The target is Carrier domain-containing protein: MIDPVTLSWYTMSTSKTKTNETDSPLLIMVEHMDRDQTIQKIKEIIAETSKLGINADEVGDEPNVVTRLGLQSTQILEITVELENEFGIEFEDTEITEELWTSVGSLADGITAKKG

The starting binder is a nanobody, numbered sequentially along its chain: QVQLQESGGGLVQAGGSLTLSCAVSGLTSSNAYLGWFRQAPGKEREFVAAIHRRYGLTYYTDSVKGRFTISRDNAKNTVFLQMNSLKPEDTAVYYCAATYVYSLRGIYIVESYAYWGQGTQVTVSS

The predicted pose of the binder on its target:
Amino acid sequence: MIDPVTLSWYTMSTSKTKTNETDSPLLIMVEHMDRDQTIQKIKEIIAETSKLGINADEVGDEPNVVTRLGLQSTQILEITVELENEFGIEFEDTEITEELWTSVGSLADGITAKKG
Amino acid sequence: QVQLQESGGGLVQAGGSLTLSCAVSGLTSSNAYLGWFRQAPGKEREFVAAIHRRYGLTYYTDSVKGRFTISRDNAKNTVFLQMNSLKPEDTAVYYCAATYVYSLRGIYIVESYAYWGQGTQVTVSS
Repeated sequence: MIDPVTLSWYTMSTSKTKTNETDSPLLIMVEHMDRDQTIQKIKEIIAETSKLGINADEVGDEPNVVTRLGLQSTQILEITVELENEFGIEFEDTEITEELWTSVGSLADGITAKKG
Repeated sequence: QVQLQESGGGLVQAGGSLTLSCAVSGLTSSNAYLGWFRQAPGKEREFVAAIHRRYGLTYYTDSVKGRFTISRDNAKNTVFLQMNSLKPEDTAVYYCAATYVYSLRGIYIVESYAYWGQGTQVTVSS
């Protein structure tokens, strides 16, 4: 498993979309965490931080993740802090919304948008 | 440079109340934790309470839950510990501490905190 510190060393501007790219698939992975990898990490953080006694797979991909897991507002904020820390981002207060928290996919898209 | 200065310690009778203050300067990130630790004679420094600077999330050791309240006033860069229903067991030097540690497990650990005040003595007489 590639640890986050190693990944951060490869944040530089290489580059290009896959349409023109012939370079190593490994180099492309190091530059950008793909959406599935982001979703898996989000699930791990939710499972660990919520203390519900569930594993990452049990978090699920279905909508209404807050209601489905019974997450309370303090748990949502704790998970938000852990996500910000893991991905090196900071959400604006106006971005911490029900729309962001619709699903782990919504969270992944929000995180990707903050990273630029 | 981050600097922390505690005040408000003193002698108080059991059952009494006391408010500790910690003036914080130089802390640049809002994604930081501010905490109170204490050290009784002959014992190791132990976690009492912590608050997230931005989100205001609070955490307490079990022995102080319901009696102590941590709070902050970000406009004044001050952290408070309101201590009610004090017991002789609460007698200790109380330290204010700060960390940029980005893990919830780290907020309870003395070694995670990079910045410390000088401490203020709280003595609870029986």

All structures and binding outcomes here are computed predictions, and none has been measured in an experiment.

## Step 1: L57S + S103Y

Binder L57, in CDR2, rests against target L77 and E78, while S103, in CDR3, grazes target E82 and N85. Does L57S + S103Y gain or lose affinity relative to the starting design?

Prediction: It loses a great deal of predicted affinity, and the starting design remains the current lead. The variant cannot be placed reliably on the target. Serine may give up useful nonpolar contact, or tyrosine may crowd the interface.

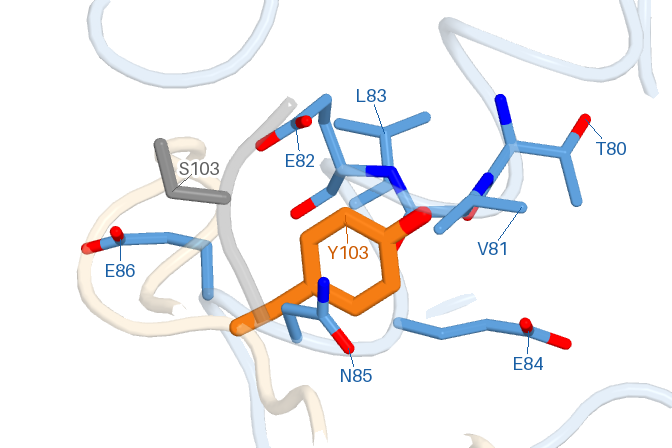
S103Y is overlaid on the earlier pose near target E82 and N85, with the old side chain gray, the new one orange and target residues blue. Dashes in these pictures mark polar contacts in a single prediction; the text goes by what most predictions agree on, which may be fewer bonds.

## Step 2: Y55F + Y59F

In CDR2, binder Y55 lies against target L77, V81 and I96 and hydrogen-bonds to E84. Binder Y59 hydrogen-bonds to target E78. How does Y55F + Y59F affect recognition?

Prediction: Modelled recognition suffers badly, and no dependable complex emerges. Both rings survive and only their hydroxyls go, which suggests that at least one of the bonds to the target's glutamates matters.

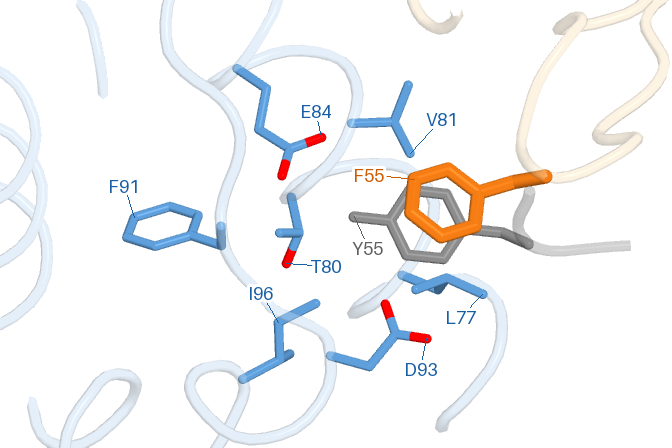
Y55F is shown with target L77, V81, E84 and I96.

## Step 3: S30R + Y55M

Binder S30, in CDR1, hydrogen-bonds to target E90, and binder Y55 spans the target's nonpolar patch and E84. Does S30R + Y55M tend to improve or spoil binding?

Prediction: It is expected to spoil binding severely, leaving the new contacts uncertain. Methionine lacks tyrosine's ring and hydroxyl, a plausible cause, although arginine at position 30 could also fit poorly.

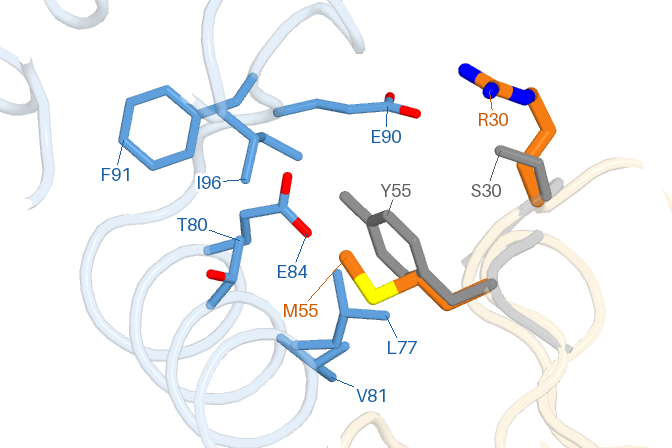
S30R + Y55M is overlaid on the earlier pose beside target L77, V81, E84 and E90.

## Step 4: Y55T + S103N

Binder Y55 reaches target L77, V81, E84 and I96, whereas binder S103 only brushes target E82 and N85. Is affinity gained or lost with Y55T + S103N?

Prediction: Computed affinity falls sharply, with no trustworthy bound arrangement. Threonine has a hydroxyl but is probably too short to cover the patch and reach target E84. The asparagine's share in the loss is unknown.

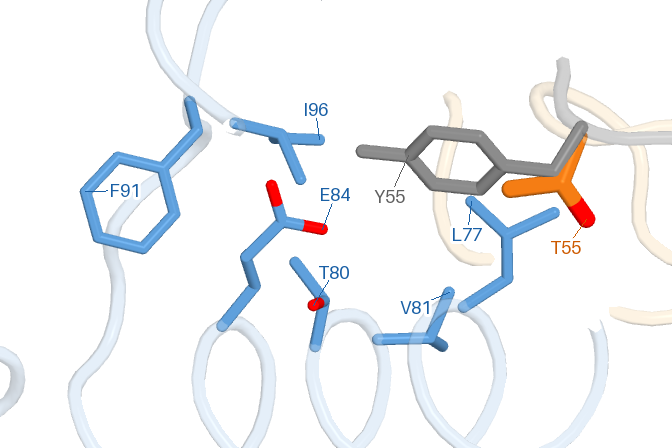
Y55T is shown among target L77, T80, V81 and E84.

## Step 5: S103T + G106E

In the binder's CDR3, S103 lightly meets target E82 and N85, and G106 has no lasting contact. What does S103T + G106E do to recognition?

Prediction: Modelled recognition improves, and this variant becomes the current lead. Binder T103 just grazes target E82 and binder E106 finds no steady partner, but the nanobody shifts. Its R105 forms a salt bridge with target E48, its Y59 settles against target E78, and the backbone bond to target N85 passes from binder Y102 to V101. The benefit may come indirectly through loop shape, and neither change can be credited alone.

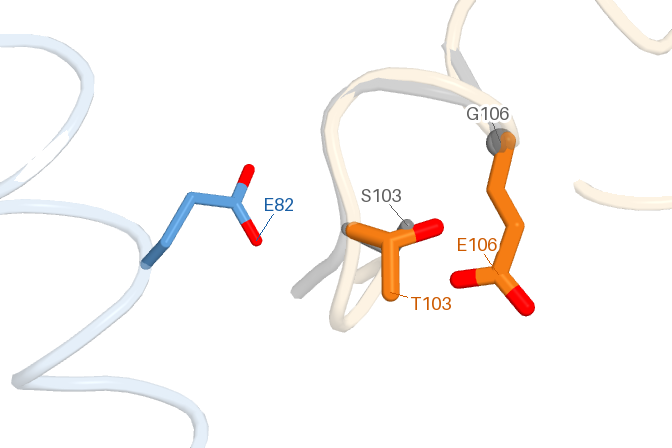
S103T + G106E is shown with target E82, the old binder overlaid on the new pose.

## Step 6: R54D + Y59S

In the current lead, CDR2 residue R54 forms salt bridges with target E84, E90 and D93 and hydrogen-bonds to the backbone of F91. Binder Y59 touches and hydrogen-bonds to target E78. Is R54D + Y59S likely to improve or spoil binding?

Prediction: Predicted binding is far worse, and the binder's position is unresolved. Aspartate puts a negative charge into an acidic cluster, where repulsion is likely. Serine may also fall short of target E78.

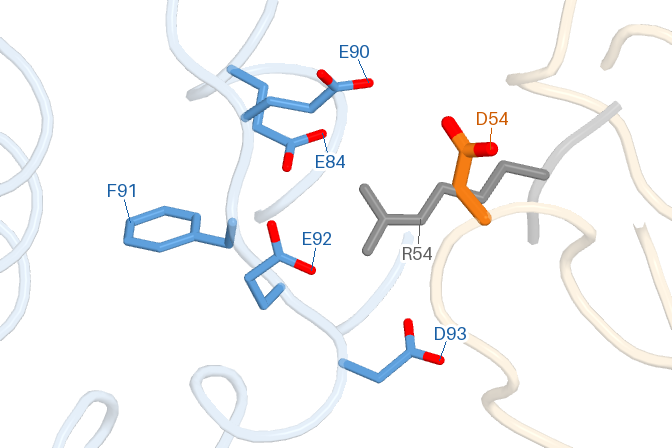
R54D is shown with target E84, E90, F91 and D93.

## Step 7: N31Y + Y100V

Binder N31, in CDR1, hydrogen-bonds to target N85, while Y100, in CDR3, makes no persistent contact. Does N31Y + Y100V raise or lower affinity?

Prediction: Expected affinity drops steeply, without a credible complex to inspect. Tyrosine may be too bulky beside target N85, or binder Y100 may support its own loop. The contacts cannot settle which.

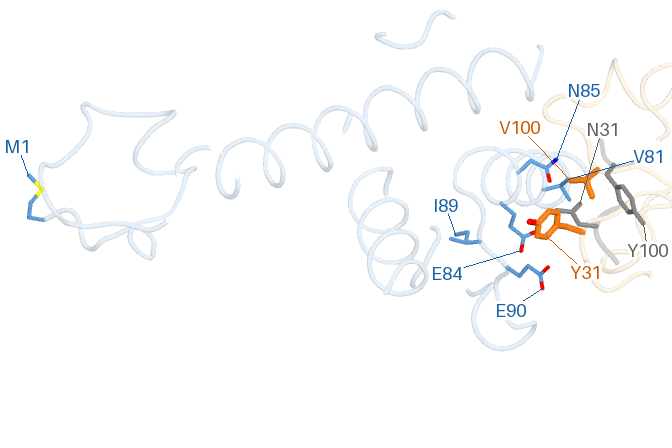
N31Y + Y100V is shown with target V81, E84, N85 and E90.

## Step 8: V101E

Binder V101, in CDR3, hydrogen-bonds to target N85 through its backbone. How does recognition respond to V101E?

Prediction: Computed recognition looks essentially the same, so the change is not kept. The binder shifts, and E101 has no steady target contact. The backbone bond at this position therefore seems dispensable.

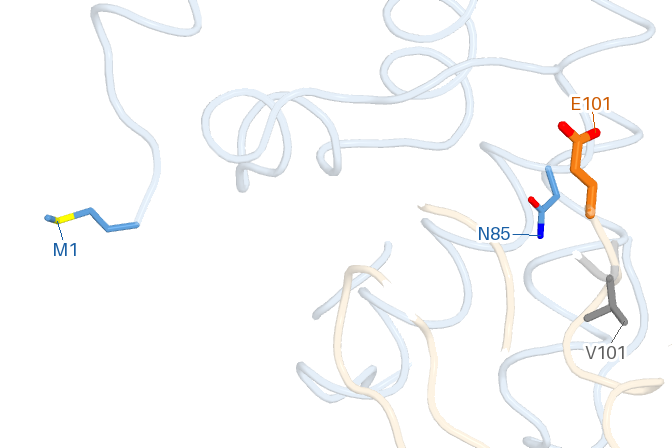
V101E is shown with target M1 and N85.

## Step 9: Y33D

Binder Y33, in CDR1, makes only glancing contact with target V81. Does Y33D tend to help or harm binding?

Prediction: It helps predicted binding and joins the current lead. D33 itself holds no target residue, but the pose moves. Binder R53 and the backbone of Y102 gain hydrogen bonds to target N85, and binder Y55 now meets target T80. Binder S30, N31 and R54 lose their links to target E90, N85 and D93, respectively. Removing the ring may let the loops seat better, though this trade of contacts does not clearly explain the gain.

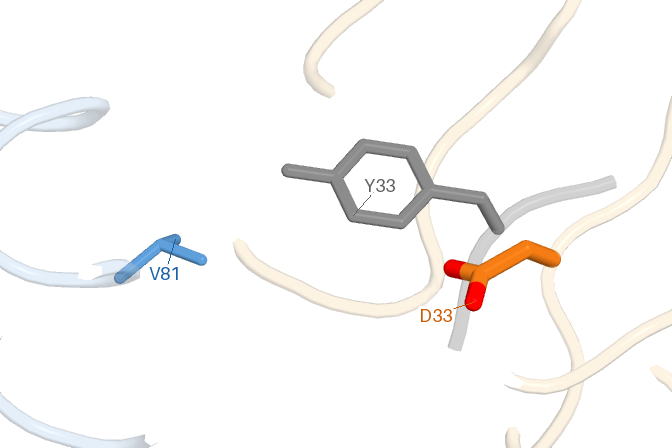
Y33D is shown with target V81.

## Step 10: H52Y + R54F

Binder H52, in CDR2, leans on target V81. Binder R54 pairs with target E84 and E90 and bonds to the F91 backbone. What is the effect of H52Y + R54F on recognition?

Prediction: Recognition is predicted to suffer greatly, and no reliable placement is found. Phenylalanine can supply neither arginine's charge nor its side-chain hydrogen bonds, and the larger tyrosine may crowd target V81.

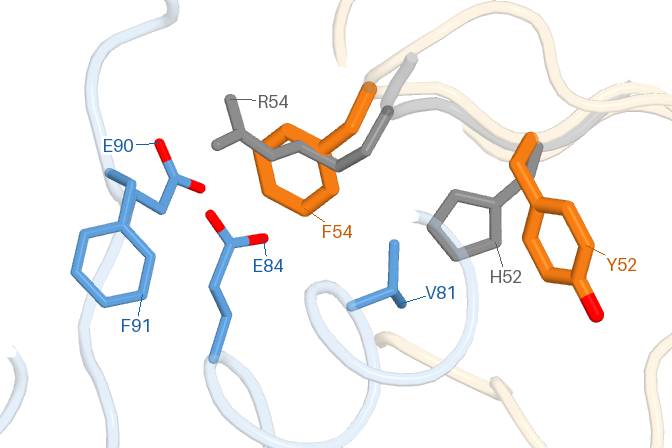
H52Y + R54F is overlaid on the earlier pose near target V81, E84, E90 and F91.

## Step 11: Y102R + L104Y

In CDR3, the backbone of binder Y102 bonds to target N85. Binder L104 nestles among target E78, V81 and E82, with a backbone bond to E82. Does Y102R + L104Y gain or lose affinity?

Prediction: It loses heavily in modelled affinity, and its contacts cannot be trusted. Since position 104 engages the target with its side chain, an oversized ring there is the likelier cause, but this pair alone cannot show that.

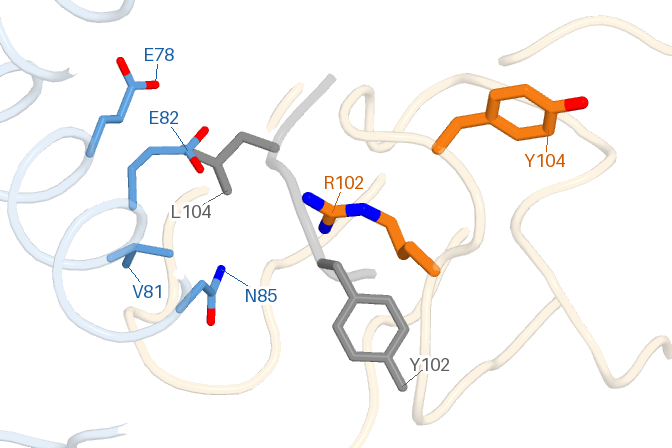
Y102R + L104Y is overlaid on the earlier pose beside target E78, V81, E82 and N85.

## Step 12: Y55T + L104Y

Binder Y55 now covers target L77, T80, V81, E84 and I96, still bonding to E84. Binder L104 sits against target E78, V81 and E82. Would Y55T + L104Y improve or spoil binding?

Prediction: Computed binding is much poorer, with no convincing bound structure. Each change has already appeared in a losing pair, so both are suspect: one may leave a gap along the target helix while the other crowds it.

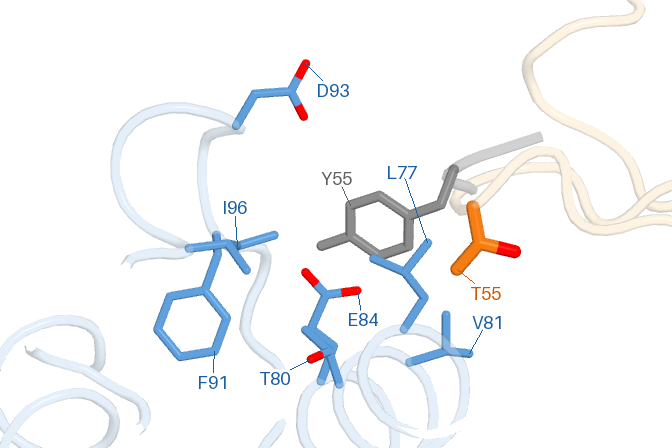
Y55T is overlaid on the earlier pose among target L77, T80, V81, E84 and I96.

## Step 13: Y102R + A114D

Binder Y102 holds target N85 through its backbone, and A114, further along CDR3, has no regular target contact. How does Y102R + A114D alter recognition?

Prediction: Predicted recognition improves, and both changes enter the current lead. Binder R102 keeps the backbone bond to target N85, while binder D114 gains no steady partner. Arginine may suit the acidic surface, but no new contact explains the gain or assigns it to either change. Its acceptance here points to L104Y as the problem in step 11.

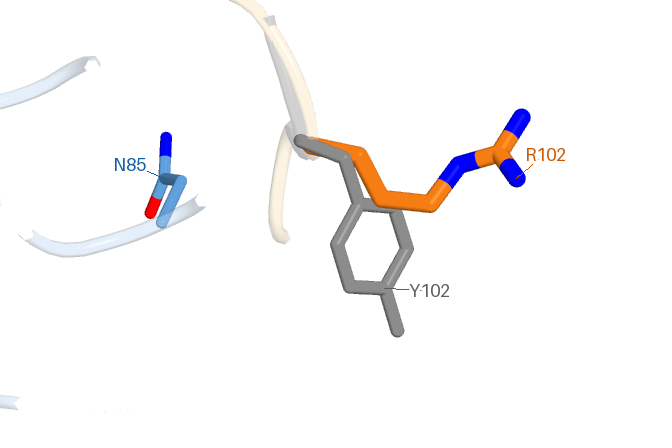
Y102R is shown with target N85, the old binder overlaid on the new pose.

## Step 14: Y55R

Binder Y55 lies across target L77, T80, V81 and E84 and hydrogen-bonds to E84. Does affinity rise or fall with Y55R?

Prediction: Predicted affinity falls a long way, and the binder has no well-defined position. Arginine could in principle pair with target E84, but charge apparently cannot replace the ring's fit against the helix.

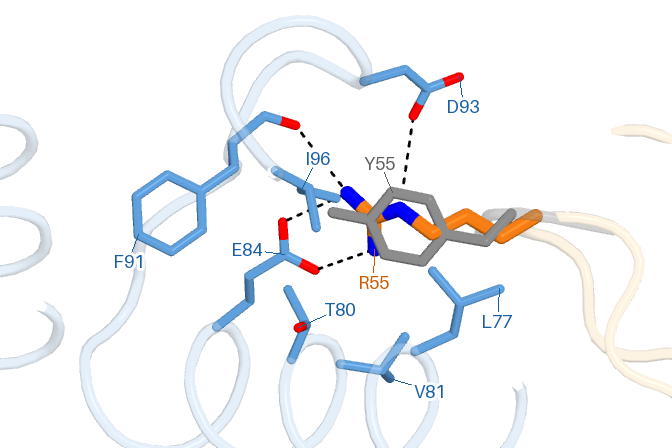
Y55R is shown with target L77, T80, V81 and E84.

## Step 15: Y55W

Binder Y55 offers its ring to target L77, T80 and V81 and its hydroxyl to E84. Does Y55W tend to improve or spoil binding?

Prediction: It spoils modelled binding badly, giving no dependable pose. Tryptophan is larger and places its hydrogen-bond donor differently, so being aromatic is probably not enough here.

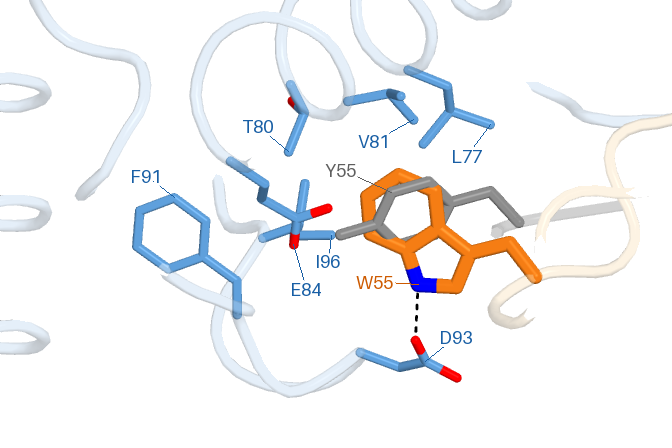
Y55W is shown with target L77, T80, V81 and E84.

## What this target wants

The best design comes from step 13 and carries Y33D + Y102R + S103T + G106E + A114D. Its predicted binding is far better than the starting design's, with moderate confidence in the interface.

Its sequence is: QVQLQESGGGLVQAGGSLTLSCAVSGLTSSNADLGWFRQAPGKEREFVAAIHRRYGLTYYTDSVKGRFTISRDNAKNTVFLQMNSLKPEDTAVYYCAATYVRTLREIYIVESYDYWGQGTQVTVSS

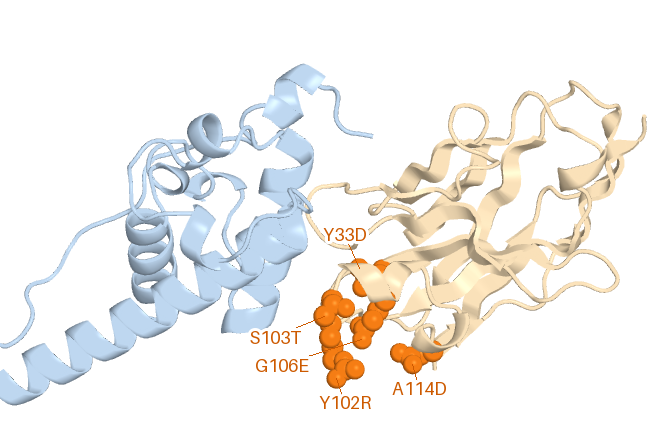
The whole final complex shows the target in pale blue and the binder in pale orange, with side chains that differ from the start as orange spheres.

The predictions favor a binder that covers the helical patch around target L77 and V81 while offering positive charge and hydrogen bonds to the surrounding glutamates. CDR2 carries most of this interface. Tyrosine at binder position 55 has the clearest support, probably because it combines a well-sized ring with a hydroxyl for target E84.

Paired changes give less direct support for binder R54 beside target E84 and E90, binder Y59 bonding to target E78, and the moderately sized H52, L57 and L104 of the binder against the helix. Binder R53 and the backbone at position 102 hold target N85.

The predictions argue against replacing binder Y55 and, more tentatively, against removing the positive charge at 54 or placing a bulky ring at 104. They favor keeping this core and varying its surroundings: every gain comes from side chains with little or no direct target contact, although changes there can also be costly.